The target is a Streptomyces protein containing a 4'-phosphopantetheinyl transferase domain, from a family that attaches the phosphopantetheine arm of coenzyme A to carrier proteins. The site is a broad surface made of helices, short strands and loops, and the binder is a 75-residue minibinder with three helices.

Target sequence: MIPAPASGAAVTRLHTEAAPGVWVVVEPVSTPADDSAGLTPHDLAAAEHLPEWRARELLAARRALRRLLAAHFPQARHAPVAYTDRGAPRLEDLPRLGISVSHDGGTVAACAALDHAVGVDLQHPPDTVSDGMLRRCAKTHTERLAHLPMAARTREFAWLWTVREAIVKADGTGLAGGLWTADITPYSRHGASGRHRWVSLREQSPIPLSCAYAPLSAPTPSVERPLENDSE

Starting binder: MRDYDFDDPEEAFEDFLEDVRGVDDYDELVEELAEFLYALEHADDDDFEEDESRREYFRRPARKSVDWIWNRLRR

The predicted pose of the binder on its target:
Amino acid sequence: MIPAPASGAAVTRLHTEAAPGVWVVVEPVSTPADDSAGLTPHDLAAAEHLPEWRARELLAARRALRRLLAAHFPQARHAPVAYTDRGAPRLEDLPRLGISVSHDGGTVAACAALDHAVGVDLQHPPDTVSDGMLRRCAKTHTERLAHLPMAARTREFAWLWTVREAIVKADGTGLAGGLWTADITPYSRHGASGRHRWVSLREQSPIPLSCAYAPLSAPTPSVERPLENDSE
Amino acid sequence: MRDYDFDDPEEAFEDFLEDVRGVDDYDELVEELAEFLYALEHADDDDFEEDESRREYFRRPARKSVDWIWNRLRR
Repeated sequence: MIPAPASGAAVTRLHTEAAPGVWVVVEPVSTPADDSAGLTPHDLAAAEHLPEWRARELLAARRALRRLLAAHFPQARHAPVAYTDRGAPRLEDLPRLGISVSHDGGTVAACAALDHAVGVDLQHPPDTVSDGMLRRCAKTHTERLAHLPMAARTREFAWLWTVREAIVKADGTGLAGGLWTADITPYSRHGASGRHRWVSLREQSPIPLSCAYAPLSAPTPSVERPLENDSE
Repeated sequence: MRDYDFDDPEEAFEDFLEDVRGVDDYDELVEELAEFLYALEHADDDDFEEDESRREYFRRPARKSVDWIWNRLRR
């Protein structure tokens, strides 16, 4: 009889320095929780009010983050995760250590960098992509992608999309703002958009995966910050 | 679903946030966001009929984005 097929989905694990000082970890949600010493009581509490499927994803992403922090920023490995008023995650009392997490299709990613705002996104290619979404994502490159077979089109769409999502996350503005402003050339491995630089991990990840980062403002030396100084 | 002004996406999003401010069920928020994202993508399309396969298509991006709203509403 026909032999059983080979495993249909590769398990993606990654631990890499995407750019100098910018670390990325990727692992399955199913990764065993045998290292519960990495999760903090705040991590566990954050999951308490979520449906079970989301709680598993949240804790898996937090475990990946804690592993990354233990390896590269051990002073931060237990810092509670909080959220800005725009919903972006940050570490309490460590405002200069940027963090980001992402999840898709049973896989999670975490990213961190000192003195940078960061964003990470991974996304399995969708089965299809609408003409409107392709135009938003690919902009002046839309016709290049539109002529590809569907599988290649949706795969490159997902790569471009992960860059845009990572930039928005690094900017910290949520669903509003400049998601559509970046000029991202298909098949590129890195680039820049305004203050943000980005890397697409095409050689390291079978799943579309990108991160973005921008330097934080320099700390104000030895002078108290003005109460109403919001511009940097 | 409320009739949002998608000619001004930022205002539409802020109106959406106000509409879901009382939602305390995560899965309900995912469904509301999926409907909002579907309407946003098809704002200029008079063919507005929902079907289940199209709603499922937007549940996935909603699940990826919902935490931005969920965490904002719970501050």

One side of the site holds the target's Leu50, Pro51, Trp53, Arg54 and Tyr83. Elsewhere it includes His103, Asp104 and Asp121, a stretch from Gln123 to Arg136, the aromatics Phe157, Trp161 and Trp180, and a glycine-rich loop around Leu175.

All structures and binding outcomes here are computed estimates of the interface, and none has been checked by experiment. Each candidate makes one replacement in the reference, meaning the best design so far, and is compared with it. The starting binder is the first reference.

## Candidate 1: R63Q

With R63Q, predicted binding is weaker. In the reference, Arg63 on the binder's third helix lies against the target's Trp53, while its backbone hydrogen bonds to the target's His103. The glutamine version cannot be placed reliably on the target, so its contacts are unknown. Arginine is long and positively charged, which suits the face of an indole ring, and the shorter, neutral glutamine may be a poor substitute. Arg63 stays.

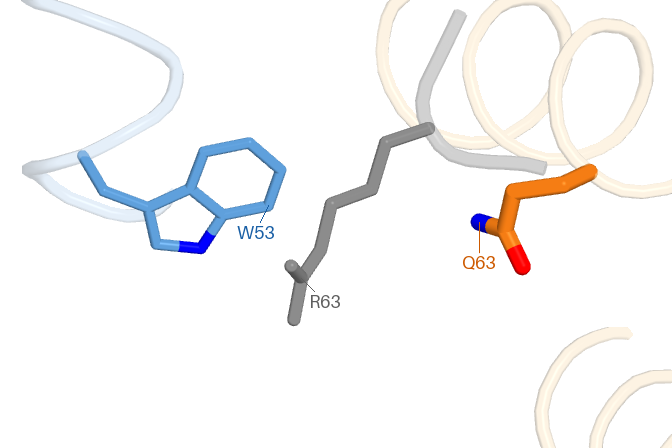
R63Q beside the target's Trp53, with the variant laid onto the earlier design's pose; in close-ups the old side chain is gray, the new one orange and target residues blue. Here and below, any dashes link polar atoms that lie close in one sampled model; the text goes by what most predictions agree on, which may be fewer bonds.

## Candidate 2: F13Q

F13Q leaves computed binding about the same. Phe13, on the binder's first helix, rests on the target's Leu175. Glutamine still reaches that leucine, hydrogen bonds to its backbone and also touches neighboring Gly174. Elsewhere, binder Asp44 gains a salt bridge to target Arg136, and binder Tyr57 trades its hydrogen bond to the backbone of target Thr128 for contact with target Met133. The position seems to accept either a ring or a polar amide. The reference is unchanged.

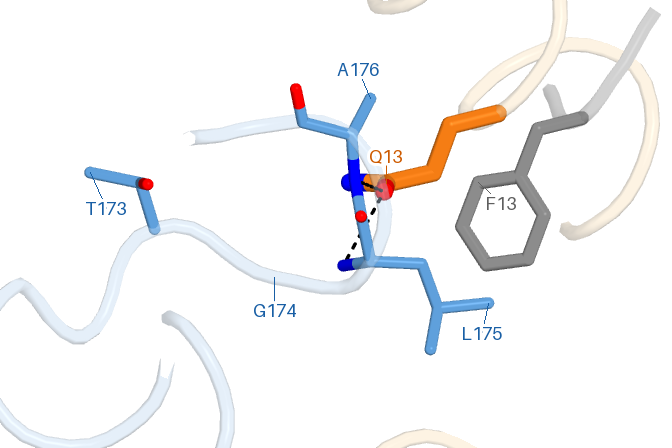
F13Q with the target's Thr173, Gly174, Leu175 and Ala176.

## Candidate 3: D67N

The D67N candidate is predicted to bind more weakly. Asp67, on the binder's third helix, forms a salt bridge with the target's Arg54, and with asparagine there is no dependable model of the complex. The two side chains are nearly the same size and shape, but asparagine has no charge. That points to the negative charge opposite the target's arginine as the useful feature, and Asp67 is retained.

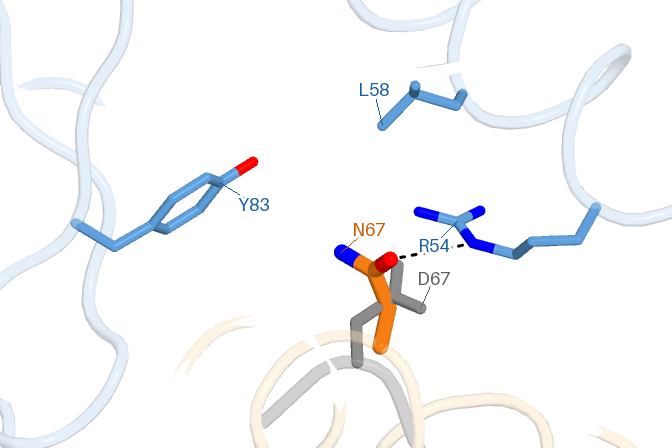
D67N with the target's Arg54, Leu58 and Tyr83.

## Candidate 4: N71W

Predicted binding hardly moves with N71W. Asn71, late in the binder's third helix, sits against the target's Tyr83. Tryptophan keeps that contact, adds a hydrogen bond to the tyrosine and extends to the target's Ala46 and Leu58. Binder Glu10 also pairs with target Arg86, and binder Arg75 hydrogen bonds to the Tyr83 backbone, while binder Tyr57 loses its bond to target Thr128. There is evidently room for a large ring, but the contacts do not explain why it brings no gain. The replacement is not kept.

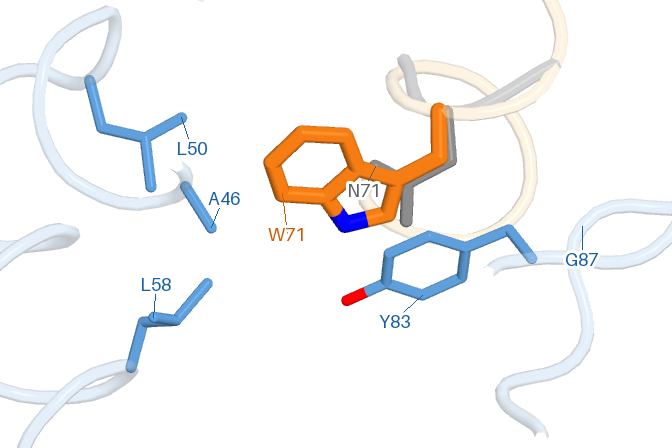
N71W among the target's Ala46, Leu50, Leu58, Tyr83 and Gly87.

## Candidate 5: E10T

E10T makes no real difference to computed binding. Glu10, on the binder's first helix, only grazes the target's Gly177, and threonine makes similarly faint contact with the target's Ala176. Neither engages this loop much, which probably explains why losing both length and charge matters so little. The reference keeps Glu10.

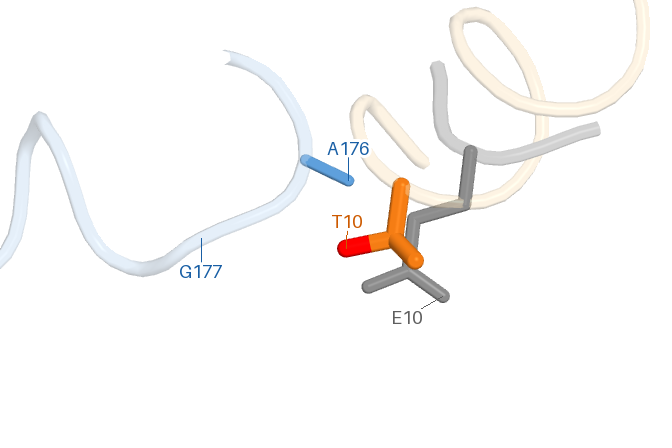
E10T near the target's Ala176 and Gly177.

## Candidate 6: E41F

With E41F, predicted binding is stronger. Glu41, on the binder's second helix, hydrogen bonds to the target's Ser130 and leans on its Met133. Phenylalanine gives up the hydrogen bond, keeps the methionine contact and reaches the target's Arg136, Trp161 and Trp180. A methionine, two tryptophans and the aliphatic stem of an arginine make a largely nonpolar setting, which likely suits an aromatic ring better than a carboxylate.

Nearby, binder Asp45 gains a salt bridge to target Arg135, and binder Tyr57 settles against target Thr128 and Met133. Binder Arg60 loses its hydrogen bond to the backbone of target His124. This candidate becomes the reference, so Phe41 is carried forward.

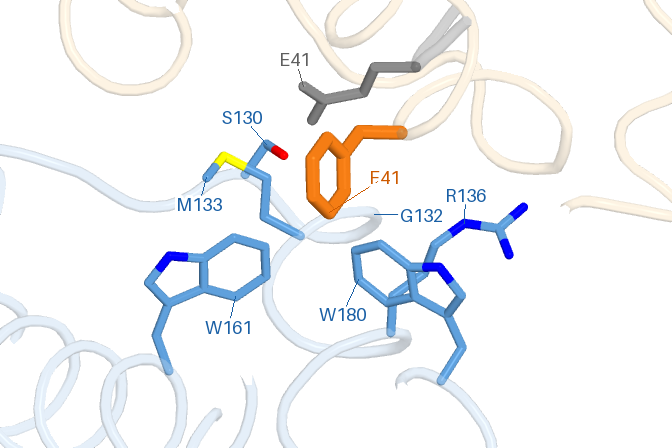
E41F with the target's Ser130, Gly132, Met133, Arg136, Trp161 and Trp180.

## Candidate 7: D67E

Computed binding holds steady with D67E. Glutamate on the binder's third helix preserves the salt bridge that aspartate makes with the target's Arg54. Binder Val30 picks up contact with target Trp53 and binder Trp68 with target Pro89, while binder Tyr57 no longer rests on target Thr128. Together with D67N, this suggests that position 67 needs a negative charge but can accommodate an extra methylene. Asp67 remains in the reference.

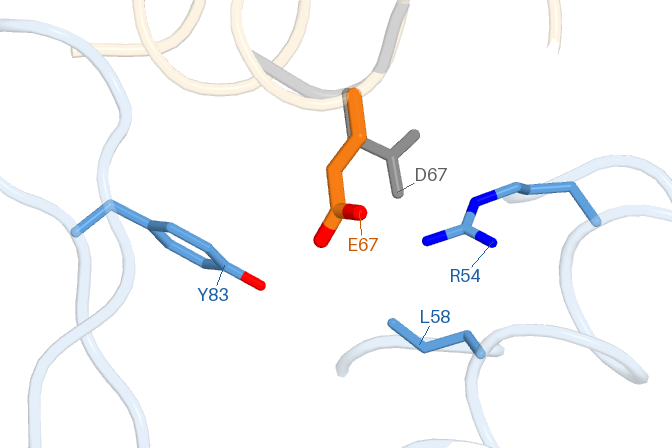
D67E with the target's Arg54, Leu58 and Tyr83.

## Candidate 8: D47Y

Computed binding goes down with D47Y. Position 47 lies in the loop between the binder's second and third helices, and neither side chain makes a lasting contact with the target. The losses are elsewhere: the salt bridge from binder Asp45 to target Arg135 disappears, as does the contact between binder Lys64 and target Gln123. Tyrosine may alter the shape or charge balance of this acidic loop, but no direct contact explains the result. The replacement is dropped.

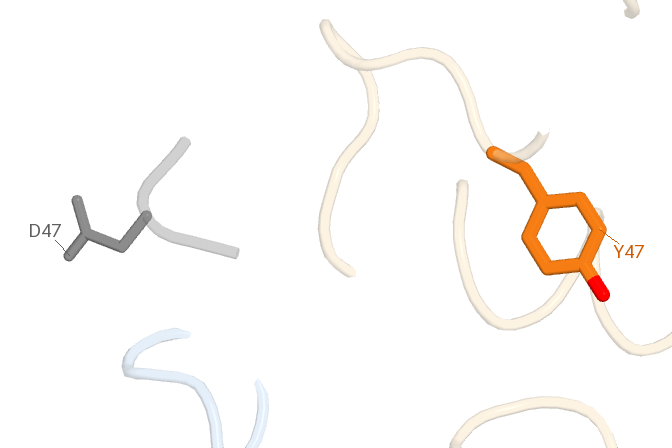
D47Y with the old binder laid onto the new pose and no target residue close enough to be drawn.

## Candidate 9: F41A

F41A makes predicted binding weaker. Where the binder's Phe41 spans the target's Met133, Arg136, Trp161 and Trp180, alanine reaches only the methionine. The links from binder Asp45 to target Arg135 and from binder Tyr57 to target Met133 also go, although binder Trp68 gains contact with target Pro89. A methyl group is nonpolar but small, so the benefit of phenylalanine probably depends on filling this space as well as on removing the original charge. Phe41 stays.

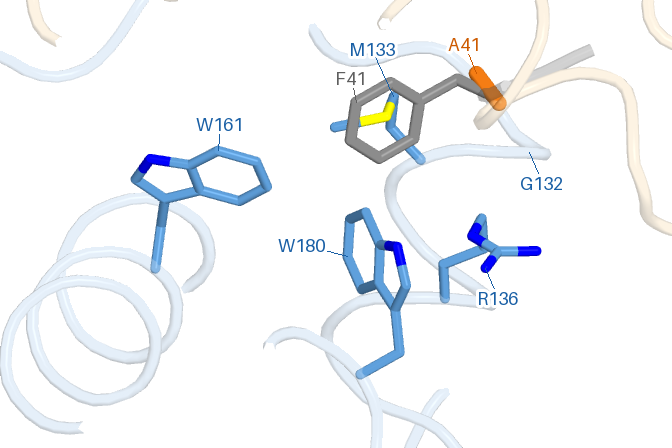
F41A with the target's Gly132, Met133, Arg136, Trp161 and Trp180.

## Candidate 10: R75K

The R75K candidate is predicted to bind about as tightly as the reference. Arg75 is the binder's last residue and has no persistent target contact in the current reference, while lysine just brushes the target's Asp85. Swapping one positive side chain for another at a loosely engaged terminus would be expected to change little. It is not adopted.

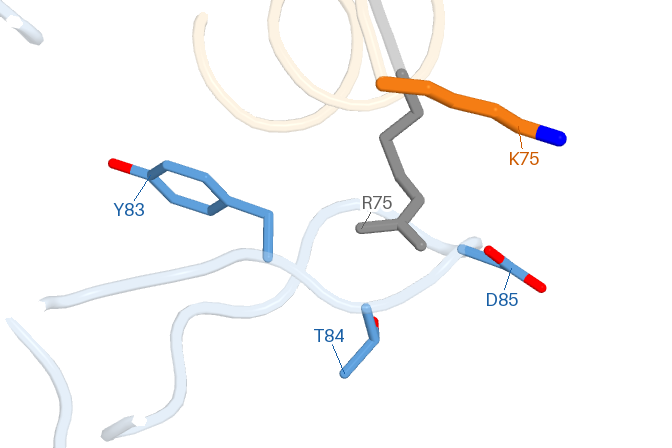
R75K near the target's Tyr83, Thr84 and Asp85.

## Candidate 11: F41R

With F41R, the binder is predicted to bind more weakly. Arginine still touches the target's Trp180 and makes a backbone hydrogen bond to its Arg136, but the ring's contacts with target Met133 and Trp161 are gone. Binder Leu40 loses its hold on target Arg136 and Trp180, and binder Lys64 parts from target Gln123. New links from the binder's Leu37, Arg60 and Trp68, to the target's Leu175, His124 and Arg86 respectively, do not make up for this.

Size alone seems insufficient, and a positive charge beside the target's Arg136 may add a penalty. Compared with glutamate, alanine and arginine, phenylalanine offers both bulk and a nonpolar surface, and it remains in the reference.

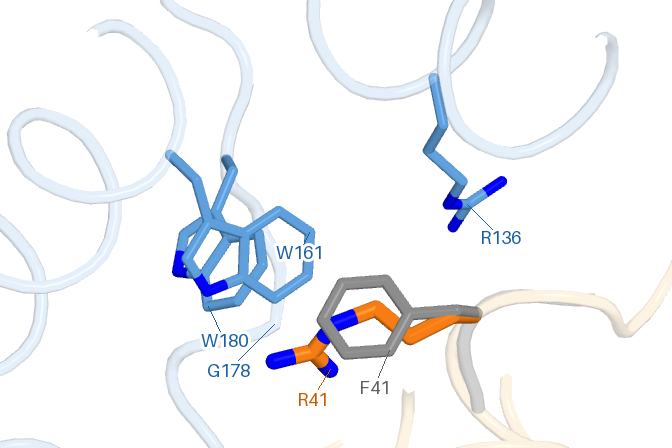
F41R with the target's Arg136, Trp161, Gly178 and Trp180, the old binder laid onto the new pose.

## Candidate 12: D27S

D27S has no appreciable effect on predicted binding. Asp27, on the binder's second helix, hydrogen bonds to the target's Trp53, whereas serine only skims the target's Pro51. Binder Leu40 gains contact with target Arg136 and binder Trp68 with target Thr173, and a close approach of like charges between binder Arg72 and target Arg86 is relieved. The lost hydrogen bond is either worth little or offset by these changes. The reference stands.

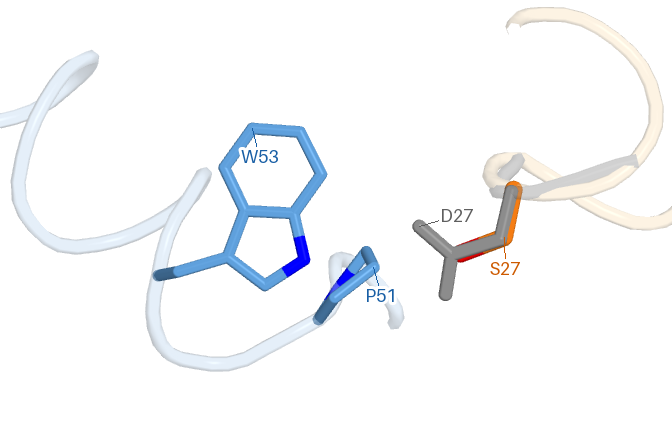
D27S beside the target's Pro51 and Trp53.

## Candidate 13: K64L

For K64L, computed binding goes down. Lys64, on the binder's third helix, forms a salt bridge with the target's Asp121, hydrogen bonds to the backbone of its His103 and Leu122, and lies along its Asp104 and Gln123. Leucine touches His103, Asp104 and Gln123 but can make none of those polar bonds. Binder Tyr57 also loses contact with target Thr128. This acidic, carbonyl-lined spot appears to need the lysine's charged tip, so Lys64 is kept.

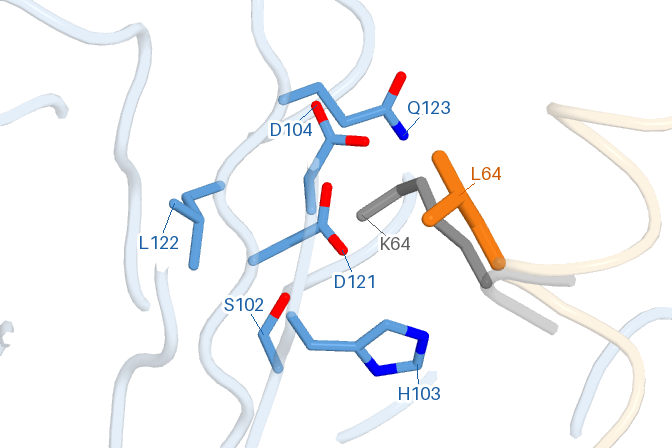
K64L with the target's Ser102, His103, Asp104, Asp121, Leu122 and Gln123.

## Candidate 14: W68Q

Predicted binding is essentially unchanged by W68Q. Trp68, on the binder's third helix, covers the target's Gly87, Ala88, Lys169, Gly172 and Gly174, and glutamine retains only the Gly87 contact. Elsewhere, binder Phe41 reaches target Phe157 and binder His42 meets target Met133, while binder Tyr57 disengages from target Thr128. Those gains may compensate, or the ring may contribute less than its footprint suggests. The reference keeps Trp68.

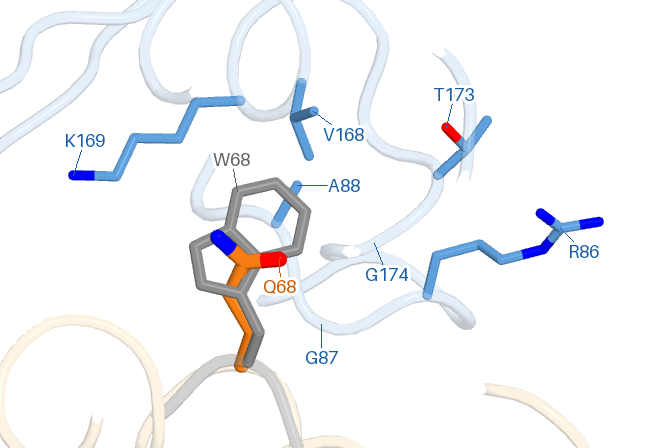
W68Q with the target's Arg86, Gly87, Ala88, Val168, Lys169, Thr173 and Gly174.

## Candidate 15: L33N

With L33N, predicted binding is much weaker. Leu33, on the binder's second helix, makes only glancing contact with the target's Leu175, yet the asparagine version yields no trustworthy placement on the target. So faint a contact hardly accounts for so large a loss. Leucine may help hold the binder's helices together, whereas asparagine is polar and less favorable in a helix, but that is an inference. Leu33 stays.

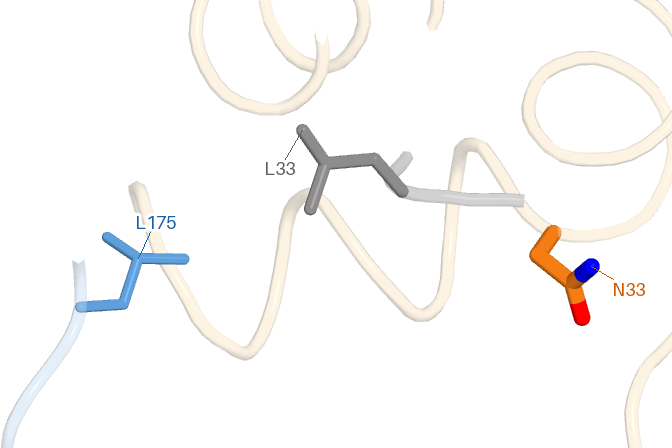
L33N near the target's Leu175, with the variant laid onto the earlier design's pose.

## Candidate 16: P61V

The P61V candidate is predicted to bind much more tightly. Pro61 sits within the binder's third helix and has no consistent target contact. Valine rests against the target's Trp161, which Phe41 also touches. It restores a backbone NH that proline lacks, so the gain may come from a more regular helix as well as from the new nonpolar contact.

The surrounding interface shifts too. Binder Phe6 makes a backbone hydrogen bond to target Arg136, binder Leu40 lies against that arginine, and the backbones of binder Phe41 and target Met133 hydrogen bond to each other. Binder Asp45 gives up its salt bridge to target Arg135, and binder Tyr57 leaves target Thr128. This candidate becomes the reference.

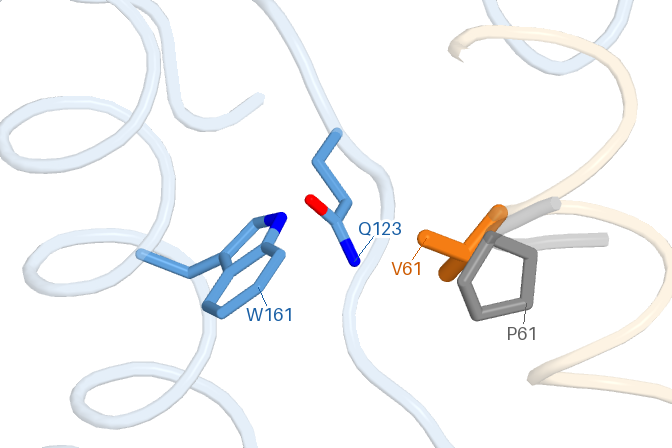
P61V with the target's Gln123 and Trp161.

## The resulting design

The best design overall is E41F+P61V. Its predicted binding is far stronger than that of the starting binder, and its interface is modelled with confidence.

Final binder: MRDYDFDDPEEAFEDFLEDVRGVDDYDELVEELAEFLYALFHADDDDFEEDESRREYFRRVARKSVDWIWNRLRR

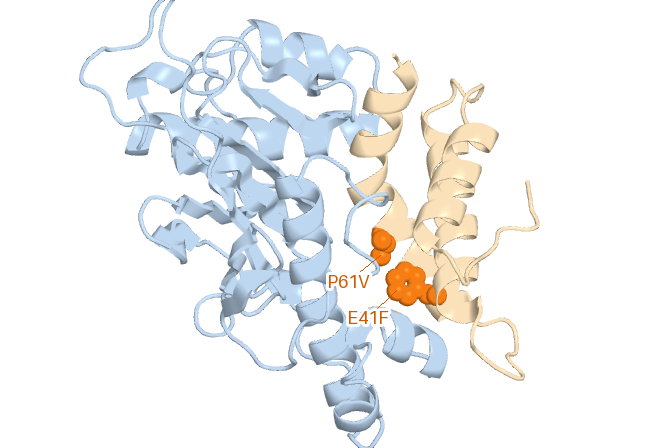
The whole final complex, with the target in pale blue, the binder in pale orange and the side chains that differ from the start as orange spheres.

## What this target wants from a binder

The predictions favor nonpolar coverage around the target's Trp161. Binder position 41 does best with a bulky aromatic, which in the final model touches the target's Met133, Arg136, Phe157, Trp161 and Trp180, and position 61 does better with valine than with proline. They also favor specific charges along the binder's third helix: arginine at 63 against target Trp53, lysine at 64 facing target Asp121, and either acid at 67 facing target Arg54. Binder Tyr26, against the target's Leu50, Pro51, Trp53 and Arg54, and binder Tyr57, along its Gln123 to Pro126, are prominent in the final model but untested.

The things to avoid, by these predictions, are a small or charged side chain at binder position 41, proline at 61, and the neutral replacements tried at 63, 64 and 67. Leu33 and Asp47 are also best retained, despite having little or no direct contact. Binder positions 10, 13, 27, 68, 71 and 75 each tolerate the one replacement tried, so they look like the most forgiving places to vary.